User: The target is 2-phospho-L-lactate guanylyltransferase from Actinomycetes: MQGTVYTFETDSREGVVLLDDGSPVPFDAAAFDAGGMRFLRPGQRVRMTLDPAGGRVVLVTLHTLPDPLR

The starting antibody Fv, numbered sequentially along each chain, is: VH: QVQLQQSGPRLVRPSQTLSLTCAISGDSISSSKVVWSWIRQSPSRGLEWLGRTFYHGRWDDDYAVSVKSRITVNPDTSRNQFTLQLNSVTPEDTALYYCARENGRTPELLRGLPYWGQGTLVTVSS VL: QSALTQPASVSGSPGQSITISCTGTSSDIGLQVFVSWYQQHPDKAPKVLLYEVSKRPSGVSSRFSGSKSGNTASLTISGLQAEDQADYHCSSYDDDANVVFGGGTKLTVL

Folding the sequences together gives this model.
Amino acid sequence: MQGTVYTFETDSREGVVLLDDGSPVPFDAAAFDAGGMRFLRPGQRVRMTLDPAGGRVVLVTLHTLPDPLR
Amino acid sequence: QVQLQQSGPRLVRPSQTLSLTCAISGDSISSSKVVWSWIRQSPSRGLEWLGRTFYHGRWDDDYAVSVKSRITVNPDTSRNQFTLQLNSVTPEDTALYYCARENGRTPELLRGLPYWGQGTLVTVSS
Amino acid sequence: QSALTQPASVSGSPGQSITISCTGTSSDIGLQVFVSWYQQHPDKAPKVLLYEVSKRPSGVSSRFSGSKSGNTASLTISGLQAEDQADYHCSSYDDDANVVFGGGTKLTVL
């Protein structure tokens, strides 16, 4: 799924992405670190991967990049 | 209260480097929550974002494609200020230059650009 | 050549409502959440009127409202007053989070 970065806290590496309908989706440091990026900025377009149960974000990265953890 | 105070020369010769300074009071330039930007304004191009600098465990920057080869934005943490350097200027760089605090990285700081310097009209002319 | 398109000018009479448009693409307006509007009086720095499409900072009159539909954001000024005569700028981010501005709109209050 895709969205726009709303916040990214550099120290904790956590943040919030807004889906295209405006729904907020939080992510943690593990999801960010899995994406292979150094940081994210408000307004950055990203894609996310949920765990198989669909409740938790496990990856956040640029919307044009493949999954780095294959 | 956050305030941005600009300084620098108002006349620059073609091919020289334009240098401007923005002094910050009421906030820390090295806060990991905020972003510092330069914007310019001219009758022909309107408002034009030039670039930003910000601290996130290290200093980093982003620059507009139109000036990317000529621009540097430098923080000065000891003086709580940041500078614009624009190299190889031409008369097309004549503009009113502003520094600003851009959107931050926490919800309470996502207010657009709420703080602007007073502006500096820079003329590039022989 | 602004990334976002605004009308060059609009006019209205005191007490009327006017709307200023800001048109871009899906990447800078349609899918973006950080659409902002600025008011600029002569010889003054821009002042934020709206952020996140429709949110007003403290101290900004409720006469200013914002909306977005498709790739167009709109600023509406109701109950137009002489002091509203100014330049109005829209702003957003592109896909890389670079700031983009509209060309600006001069509002004349007749």
């Amino acid at each position: 799924m895709q969205g726009t970065v709303y916040t990214f806290e550099t120290d904790s590496r956590e943040g919030v992405v807004l889906l295209d309908d405006g729904s907020p989706v939080p992510f943690d440091a593990a999801a960010f670190d899995a994406g292979g990026m150094r940081f994210l900025r408000p307004g950055q377009r990203v894609r996310m991967t949920l765990d198989p149960a669909g409740g938790r974000v496990v990856l956040v990265t640029l919307h044009t990049l493949p999954d780095p953890l294959r | 209260q956050v305030q941005l105070q600009q300084s620098g020369p108002r006349l620059v010769r073609p091919s020289q480097t334009l240098s401007l300074t923005c002094a910050i009071s009421g906030d820390s330039i090295s806060s990991s929550k905020v972003v510092w930007s330069w914007i310019r304004q001219s009758p022909s191009r309107g408002l034009e974002w030039l670039g930003r600098t910000f601290y996130h465990g290290r200093w980093d920057d982003d620059y507009a494609v139109s000036v990317k080869s000529r621009i540097t934005v430098n923080p000065d943490t000891s003086r709580n200020q940041f500078t614009l350097q624009l190299n190889s200027v031409t008369p097309e760089d004549t503009a009113l230059y502003y520094c600003a605090r851009e959107n931050g990285r926490t919800p309470e700081l996502l207010r657009g650009l709420p703080y602007w310097g007073q502006g500096t009209l820079v003329t590039v002319s022989s | 050549q602004s990334a976002l398109t605004q009308p060059a000018s609009v006019s209205g009479s005191p007490g009327q409502s006017i709307t200023i448009s800001c048109t871009g693409t899906s990447s800078d307006i349609g899918l973006q959440v950080f659409v902002s509007w600025y008011q600029q009086h002569p010889d003054k720095a821009p002042k934020v009127l709206l952020y996140e499409v429709s949110k007003r900072p403290s101290g900004v009159s409720s006469r200013f409202s914002g909306s977005k539909s498709g790739n167009t954001a709109s600023l509406t000024i109701s109950g137009l007053q002489a002091e509203d005569q100014a330049d109005y700028h829209c702003s957003s981010y592109d896909d890389d989070a670079n700031v983009v501005f509209g060309g600006g709109t001069k509002l004349t209050v007749l």

Model: Every structure and binding outcome here comes from computation rather than experiment.

User: The first trial pairs VH Leu110→Asn with VL Tyr93→Val. Would dropping it mean missing a better binder?

Model: No, predicted binding declines, so the start remains the baseline. VH Leu110 lies against target Tyr6 and Pro42, and VL Tyr93 against Pro42 and Gly43. The variant has no reliable placement, perhaps because a polar amide and a shorter side chain cover this patch poorly.

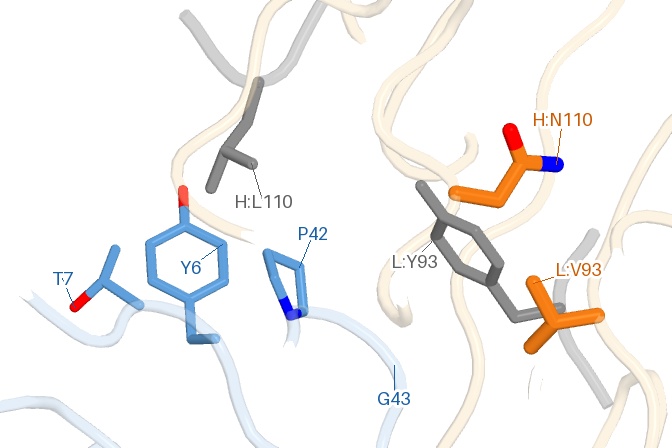
VH Leu110→Asn and VL Tyr93→Val overlaid on the baseline pose near target Tyr6, Pro42 and Gly43, with old side chains gray, new ones orange and target residues blue. Throughout, dashed lines are the polar contacts of just the one model drawn; the text goes by what most predictions agree on, which may be fewer bonds.

User: Is VH Gly104→Ile with VL Leu31→His better, worse or the same?

Model: Better, as modelled, and both mutations enter the baseline. VH Ile104 rests on target Pro42, which glycine only grazes, plausibly filling a gap. VL His31 keeps leucine's backbone hydrogen bond to target Thr4 and its contact with Arg45, but loses Asp20. Nearby, VL Asp95 shifts its backbone hydrogen bond from target Gln44 to Arg45. Neither mutation can be credited alone.

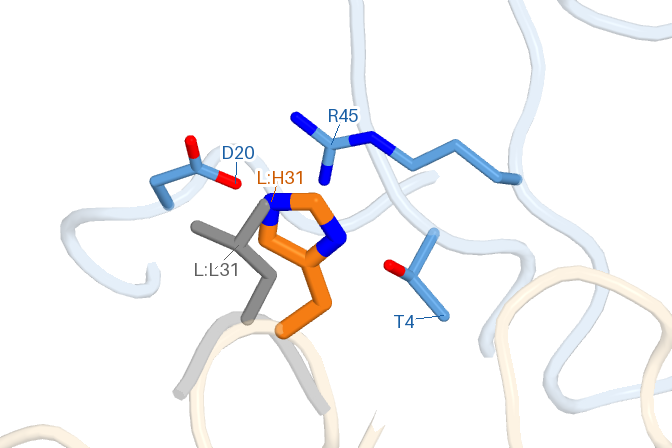
VL Leu31→His beside target Thr4, Asp20 and Arg45.

User: Label VL Phe34→Leu as a gain, a loss or neutral.

Model: A large predicted loss. This CDR-L1 ring spans target Tyr6, Pro42 and Gly43, and leucine yields no convincing complex. Hydrophobicity alone seems insufficient without the flat aromatic face.

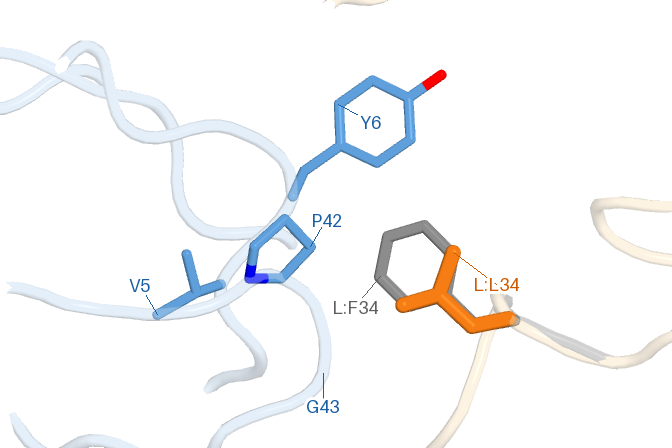
VL Phe34→Leu overlaid on the baseline pose near target Tyr6, Pro42 and Gly43.

User: Does VL His31→Glu with VL Asp95→Ser leave binding unchanged?

Model: No, predicted binding falls sharply. Both original residues touch target Arg45, and VL Asp95 also meets target His63. Glutamate might seem suited to an arginine neighbour, but the variant's placement is uncertain, and either mutation could be responsible.

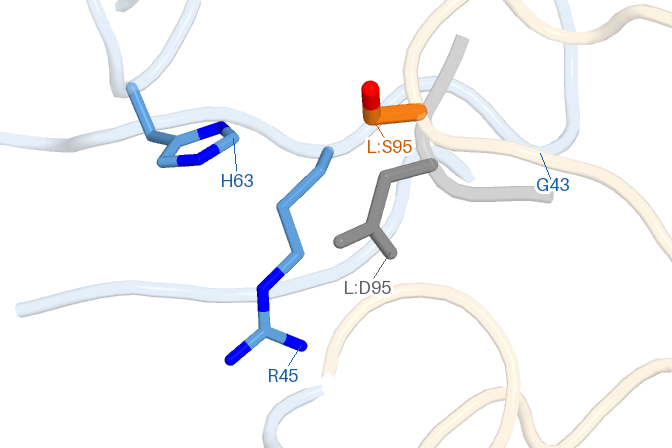
VL Asp95→Ser beside target Gly43, Arg45 and His63.

User: Does VL His31→Arg weaken or strengthen binding?

Model: It greatly weakens predicted binding. Histidine sits against target Arg45, so arginine would bring two positive charges together. That repulsion may explain why no clear binding mode emerges.

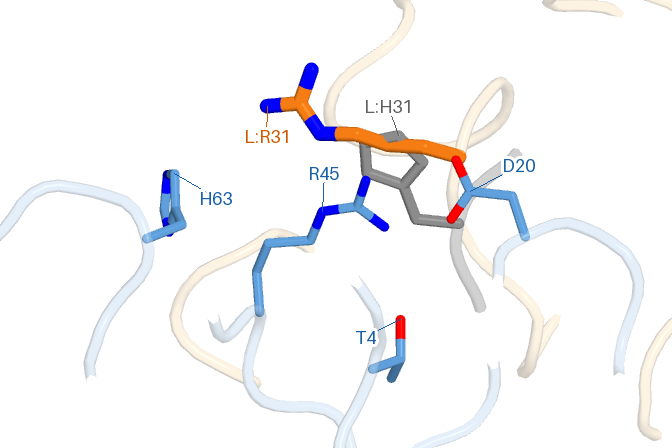
VL His31→Arg beside target Thr4, Asp20 and Arg45.

User: Is the VL Asp95→Trp variant a stronger binder?

Model: No, it is predicted to be much weaker. This CDR-L3 aspartate pairs backbone to backbone with target Arg45 and touches His63. Tryptophan gives no dependable pose; its bulk may disturb that pairing, and it removes a negative charge beside the arginine.

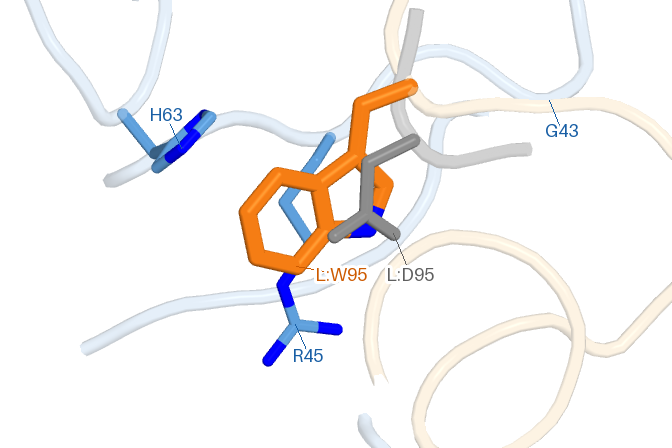
VL Asp95→Trp beside target Gly43, Arg45 and His63.

User: Would skipping VH Glu108→Arg with VL Asp95→Ile mean missing a better binder?

Model: No, computed binding declines steeply, leaving the pose unresolved. VH Glu108 has no lasting target contact, while VL Asp95 engages target Arg45. Losing the aspartate is a plausible cause, though the CDR-H3 charge reversal could also matter.

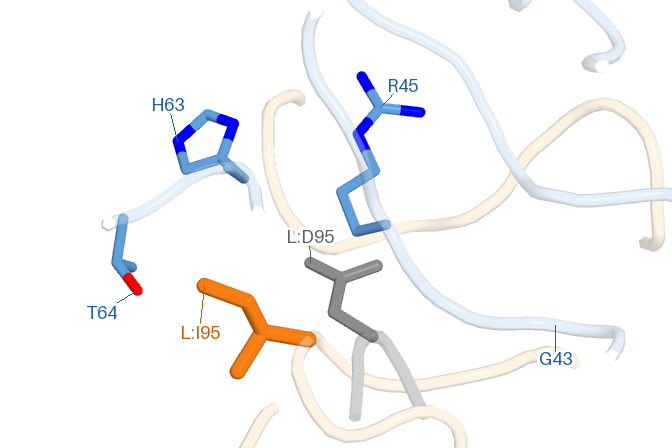
VL Asp95→Ile beside target Arg45, His63 and Thr64.

User: Is VL His31→Thr with VL Glu52→Asp better, worse or the same?

Model: Far worse in the prediction, with no trustworthy placement. Threonine may lose histidine's contact with target Arg45, and aspartate may be too short for glutamate's hydrogen bond to target Tyr6. This trial cannot separate the two.

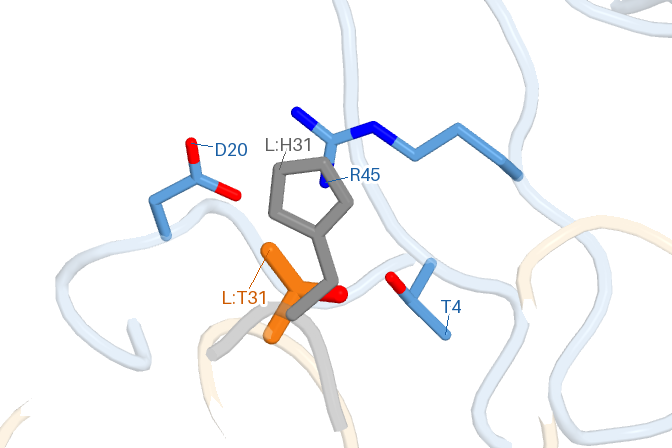
VL His31→Thr overlaid on the baseline pose near target Thr4, Asp20 and Arg45.

User: Is VL Glu52→Arg a gain, a loss or neutral?

Model: A large computed loss. The CDR-L2 glutamate both touches and hydrogen-bonds to target Tyr6. Arginine is longer and cannot accept that bond, which may be why the complex fails to settle.

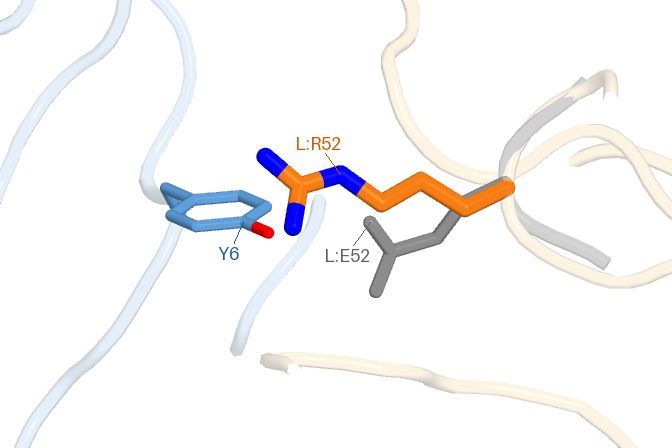
VL Glu52→Arg overlaid on the baseline pose near target Tyr6.

User: Does VL Ala97→Thr leave binding unchanged?

Model: No, predicted binding goes down. This CDR-L3 alanine nestles against target Arg41, Gly43 and Gln44. Branched threonine may crowd that space, though its placement is uncertain.

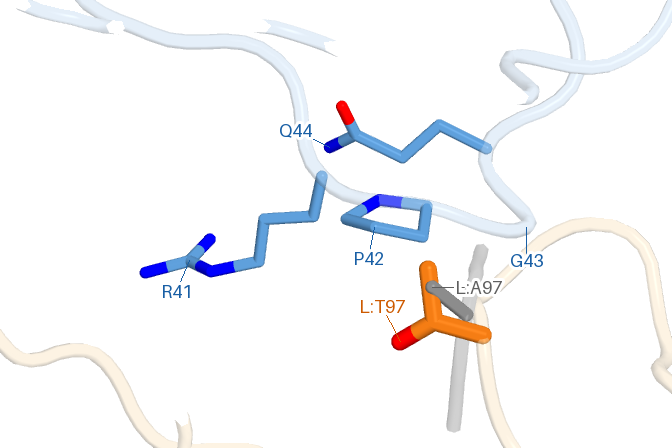
VL Ala97→Thr beside target Arg41, Gly43 and Gln44.

User: Does VH Ile104→Phe weaken or strengthen binding?

Model: Neither; modelled binding is about steady, so isoleucine stays. Phenylalanine keeps the contact with target Pro42 and adds Arg41, but VH Arg105 loses its hydrogen bond to target Thr10. These changes may offset each other.

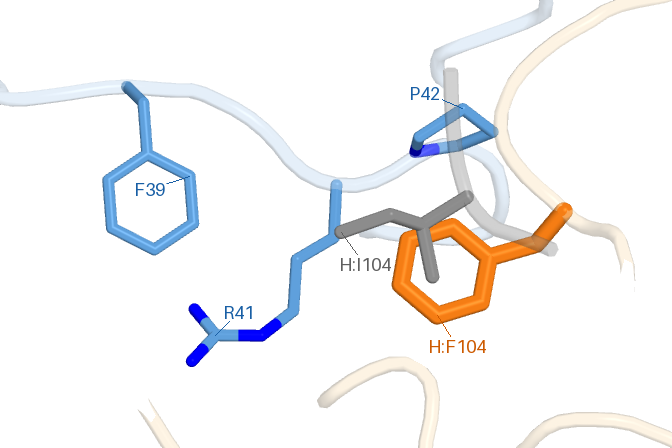
VH Ile104→Phe beside target Phe39, Arg41 and Pro42.

User: Is the VH Arg105→Gln variant a stronger binder?

Model: Yes, it is predicted to be stronger and becomes the baseline. This CDR-H3 position trades its contact and hydrogen bond with target Thr10 for a hydrogen bond to the Phe8 backbone, while VH Phe54 gains contact with target Arg41. A neutral amide may suit this arginine-rich surface better.

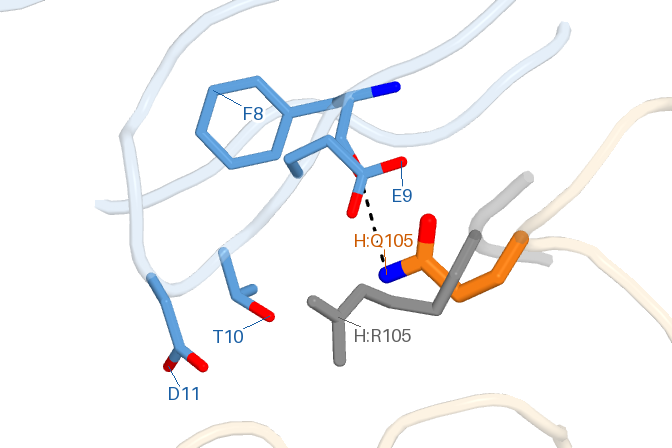
VH Arg105→Gln beside target Phe8, Glu9 and Thr10.

User: Would leaving out VL Tyr93→Arg mean missing a better binder?

Model: No, expected binding drops heavily. Arginine hydrogen-bonds to the backbone of target Pro42 but gives up tyrosine's packing against Pro42 and Gly43. The new bond apparently cannot replace the ring.

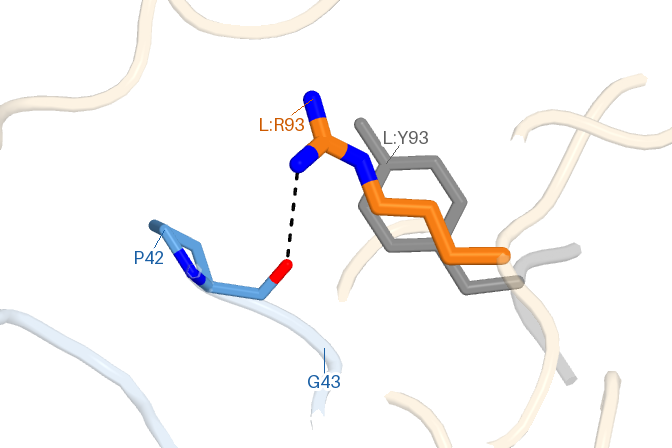
VL Tyr93→Arg beside target Pro42 and Gly43.

User: Is VH Asp60→Ile better, worse or the same?

Model: Far worse, as computed, with no clear pose. This CDR-H2 aspartate forms a salt bridge with target Arg38 in the starting design, but in the baseline it only brushes Phe39. That slight contact does not explain the result.

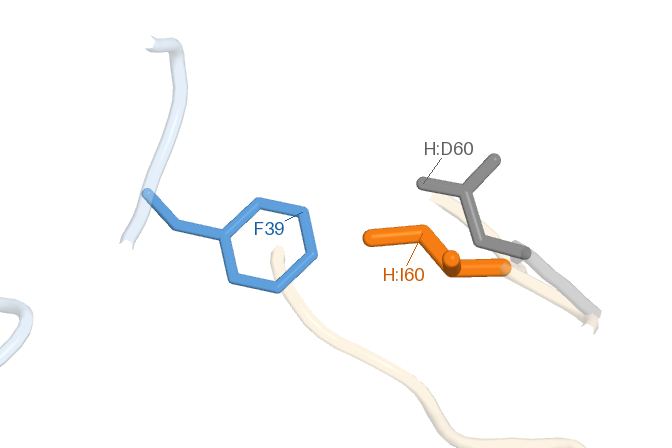
VH Asp60→Ile overlaid on the baseline pose near target Phe39.

User: Label VH Arg111→Met with VL His31→Glu as a gain, a loss or neutral.

Model: A large predicted loss, without a reliable complex. Methionine cannot reproduce arginine's hydrogen bond to the target Tyr6 backbone, and glutamate may not fit against target Arg45 as histidine does. Neither mutation is tested alone.

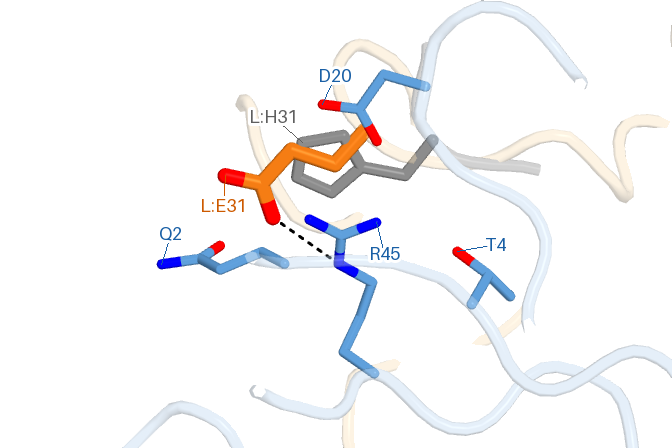
VL His31→Glu beside target Thr4, Asp20 and Arg45.

User: Does VL Phe34→Tyr leave binding unchanged?

Model: No, modelled binding plunges and the pose becomes uncertain. Tyrosine adds only a hydroxyl to the ring facing target Tyr6, Pro42 and Gly43. Together with the leucine result, this suggests a snug, nonpolar fit for phenylalanine.

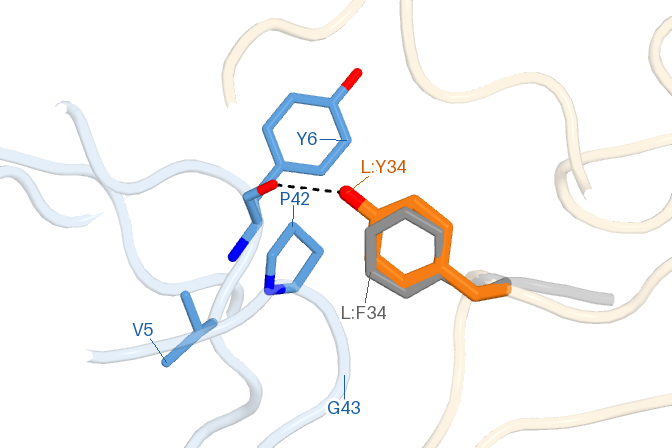
VL Phe34→Tyr beside target Tyr6, Pro42 and Gly43.

User: Does VL Tyr93→Val alone weaken or strengthen binding?

Model: It weakens predicted binding greatly. Valine still touches target Gly43 but loses Pro42, and a backbone hydrogen bond gained from VL Asp96 to target Arg41 does not compensate. As with arginine, the missing cover over Pro42 seems costly.

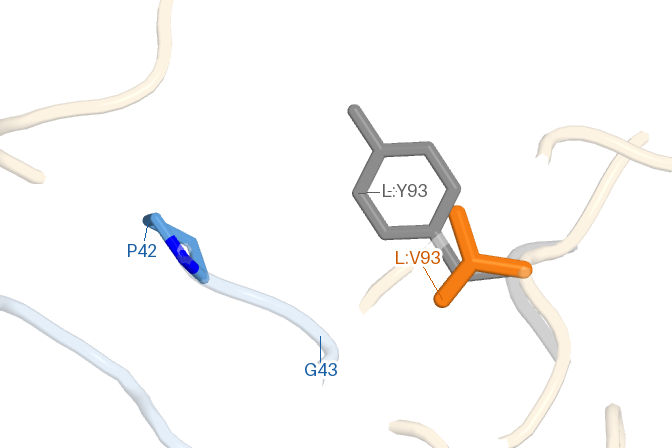
VL Tyr93→Val beside target Pro42 and Gly43.

User: Is the VH Val35→Asp variant a stronger binder?

Model: Yes, stronger by prediction, and it becomes the baseline. The CDR-H1 valine makes no consistent target contact, whereas aspartate forms a salt bridge with target Arg41, although VH Phe54 loses its contact there. The negative charge may also ease repulsion between that arginine and nearby VH Arg52.

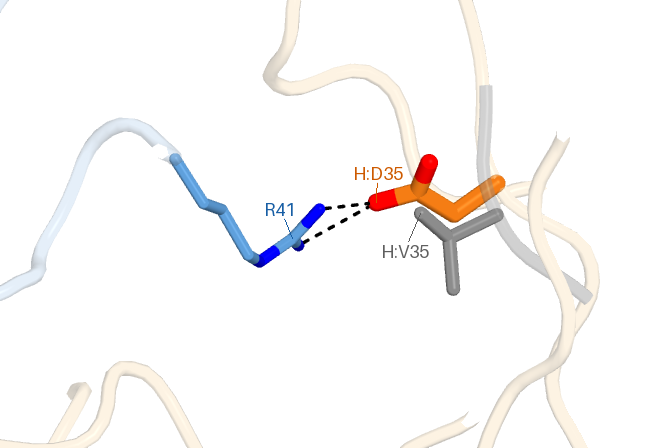
VH Val35→Asp beside target Arg41.

User: Which design ranks best overall?

Model: The one carrying VH Val35→Asp, VH Gly104→Ile, VH Arg105→Gln and VL Leu31→His. It has a confidently modelled interface and is predicted to bind far better than the start.

Its sequence is: VH: QVQLQQSGPRLVRPSQTLSLTCAISGDSISSSKVDWSWIRQSPSRGLEWLGRTFYHGRWDDDYAVSVKSRITVNPDTSRNQFTLQLNSVTPEDTALYYCARENIQTPELLRGLPYWGQGTLVTVSS VL: QSALTQPASVSGSPGQSITISCTGTSSDIGHQVFVSWYQQHPDKAPKVLLYEVSKRPSGVSSRFSGSKSGNTASLTISGLQAEDQADYHCSSYDDDANVVFGGGTKLTVL

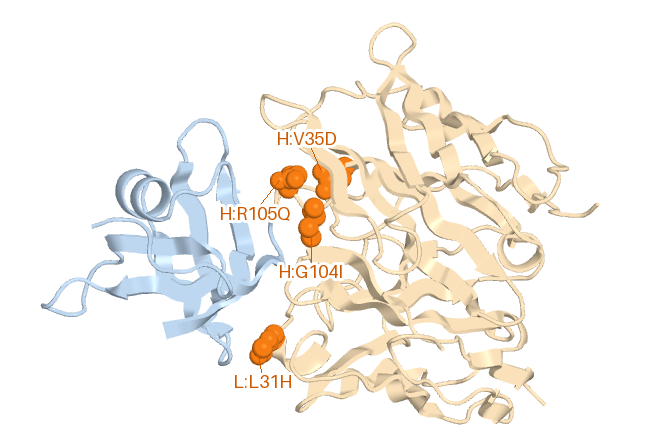
The whole final complex, with the target pale blue, the binder pale orange and side chains that differ from the start as orange spheres.

User: What does this target want from a binder?

Model: The predictions favor close packing over target Tyr6, Pro42 and Gly43, supplied by phenylalanine at VL 34, tyrosine at VL 93 and a hydrophobic residue, isoleucine or phenylalanine, at VH 104. Beside them, VL 97 fares better as a small alanine.

Around that patch, they favor polar partners: VH Asp35 for target Arg41, VL His31 and VL Asp95 for target Arg45, and VL Glu52 for target Tyr6. Neutral glutamine is preferred to arginine at VH 105. VH Asp60 is worth keeping for unclear reasons, as is VH Arg111 on less direct evidence.

They disfavor arginine at VL 31, 52 or 93, tryptophan at VL 95, and even conservative replacements of VL Phe34.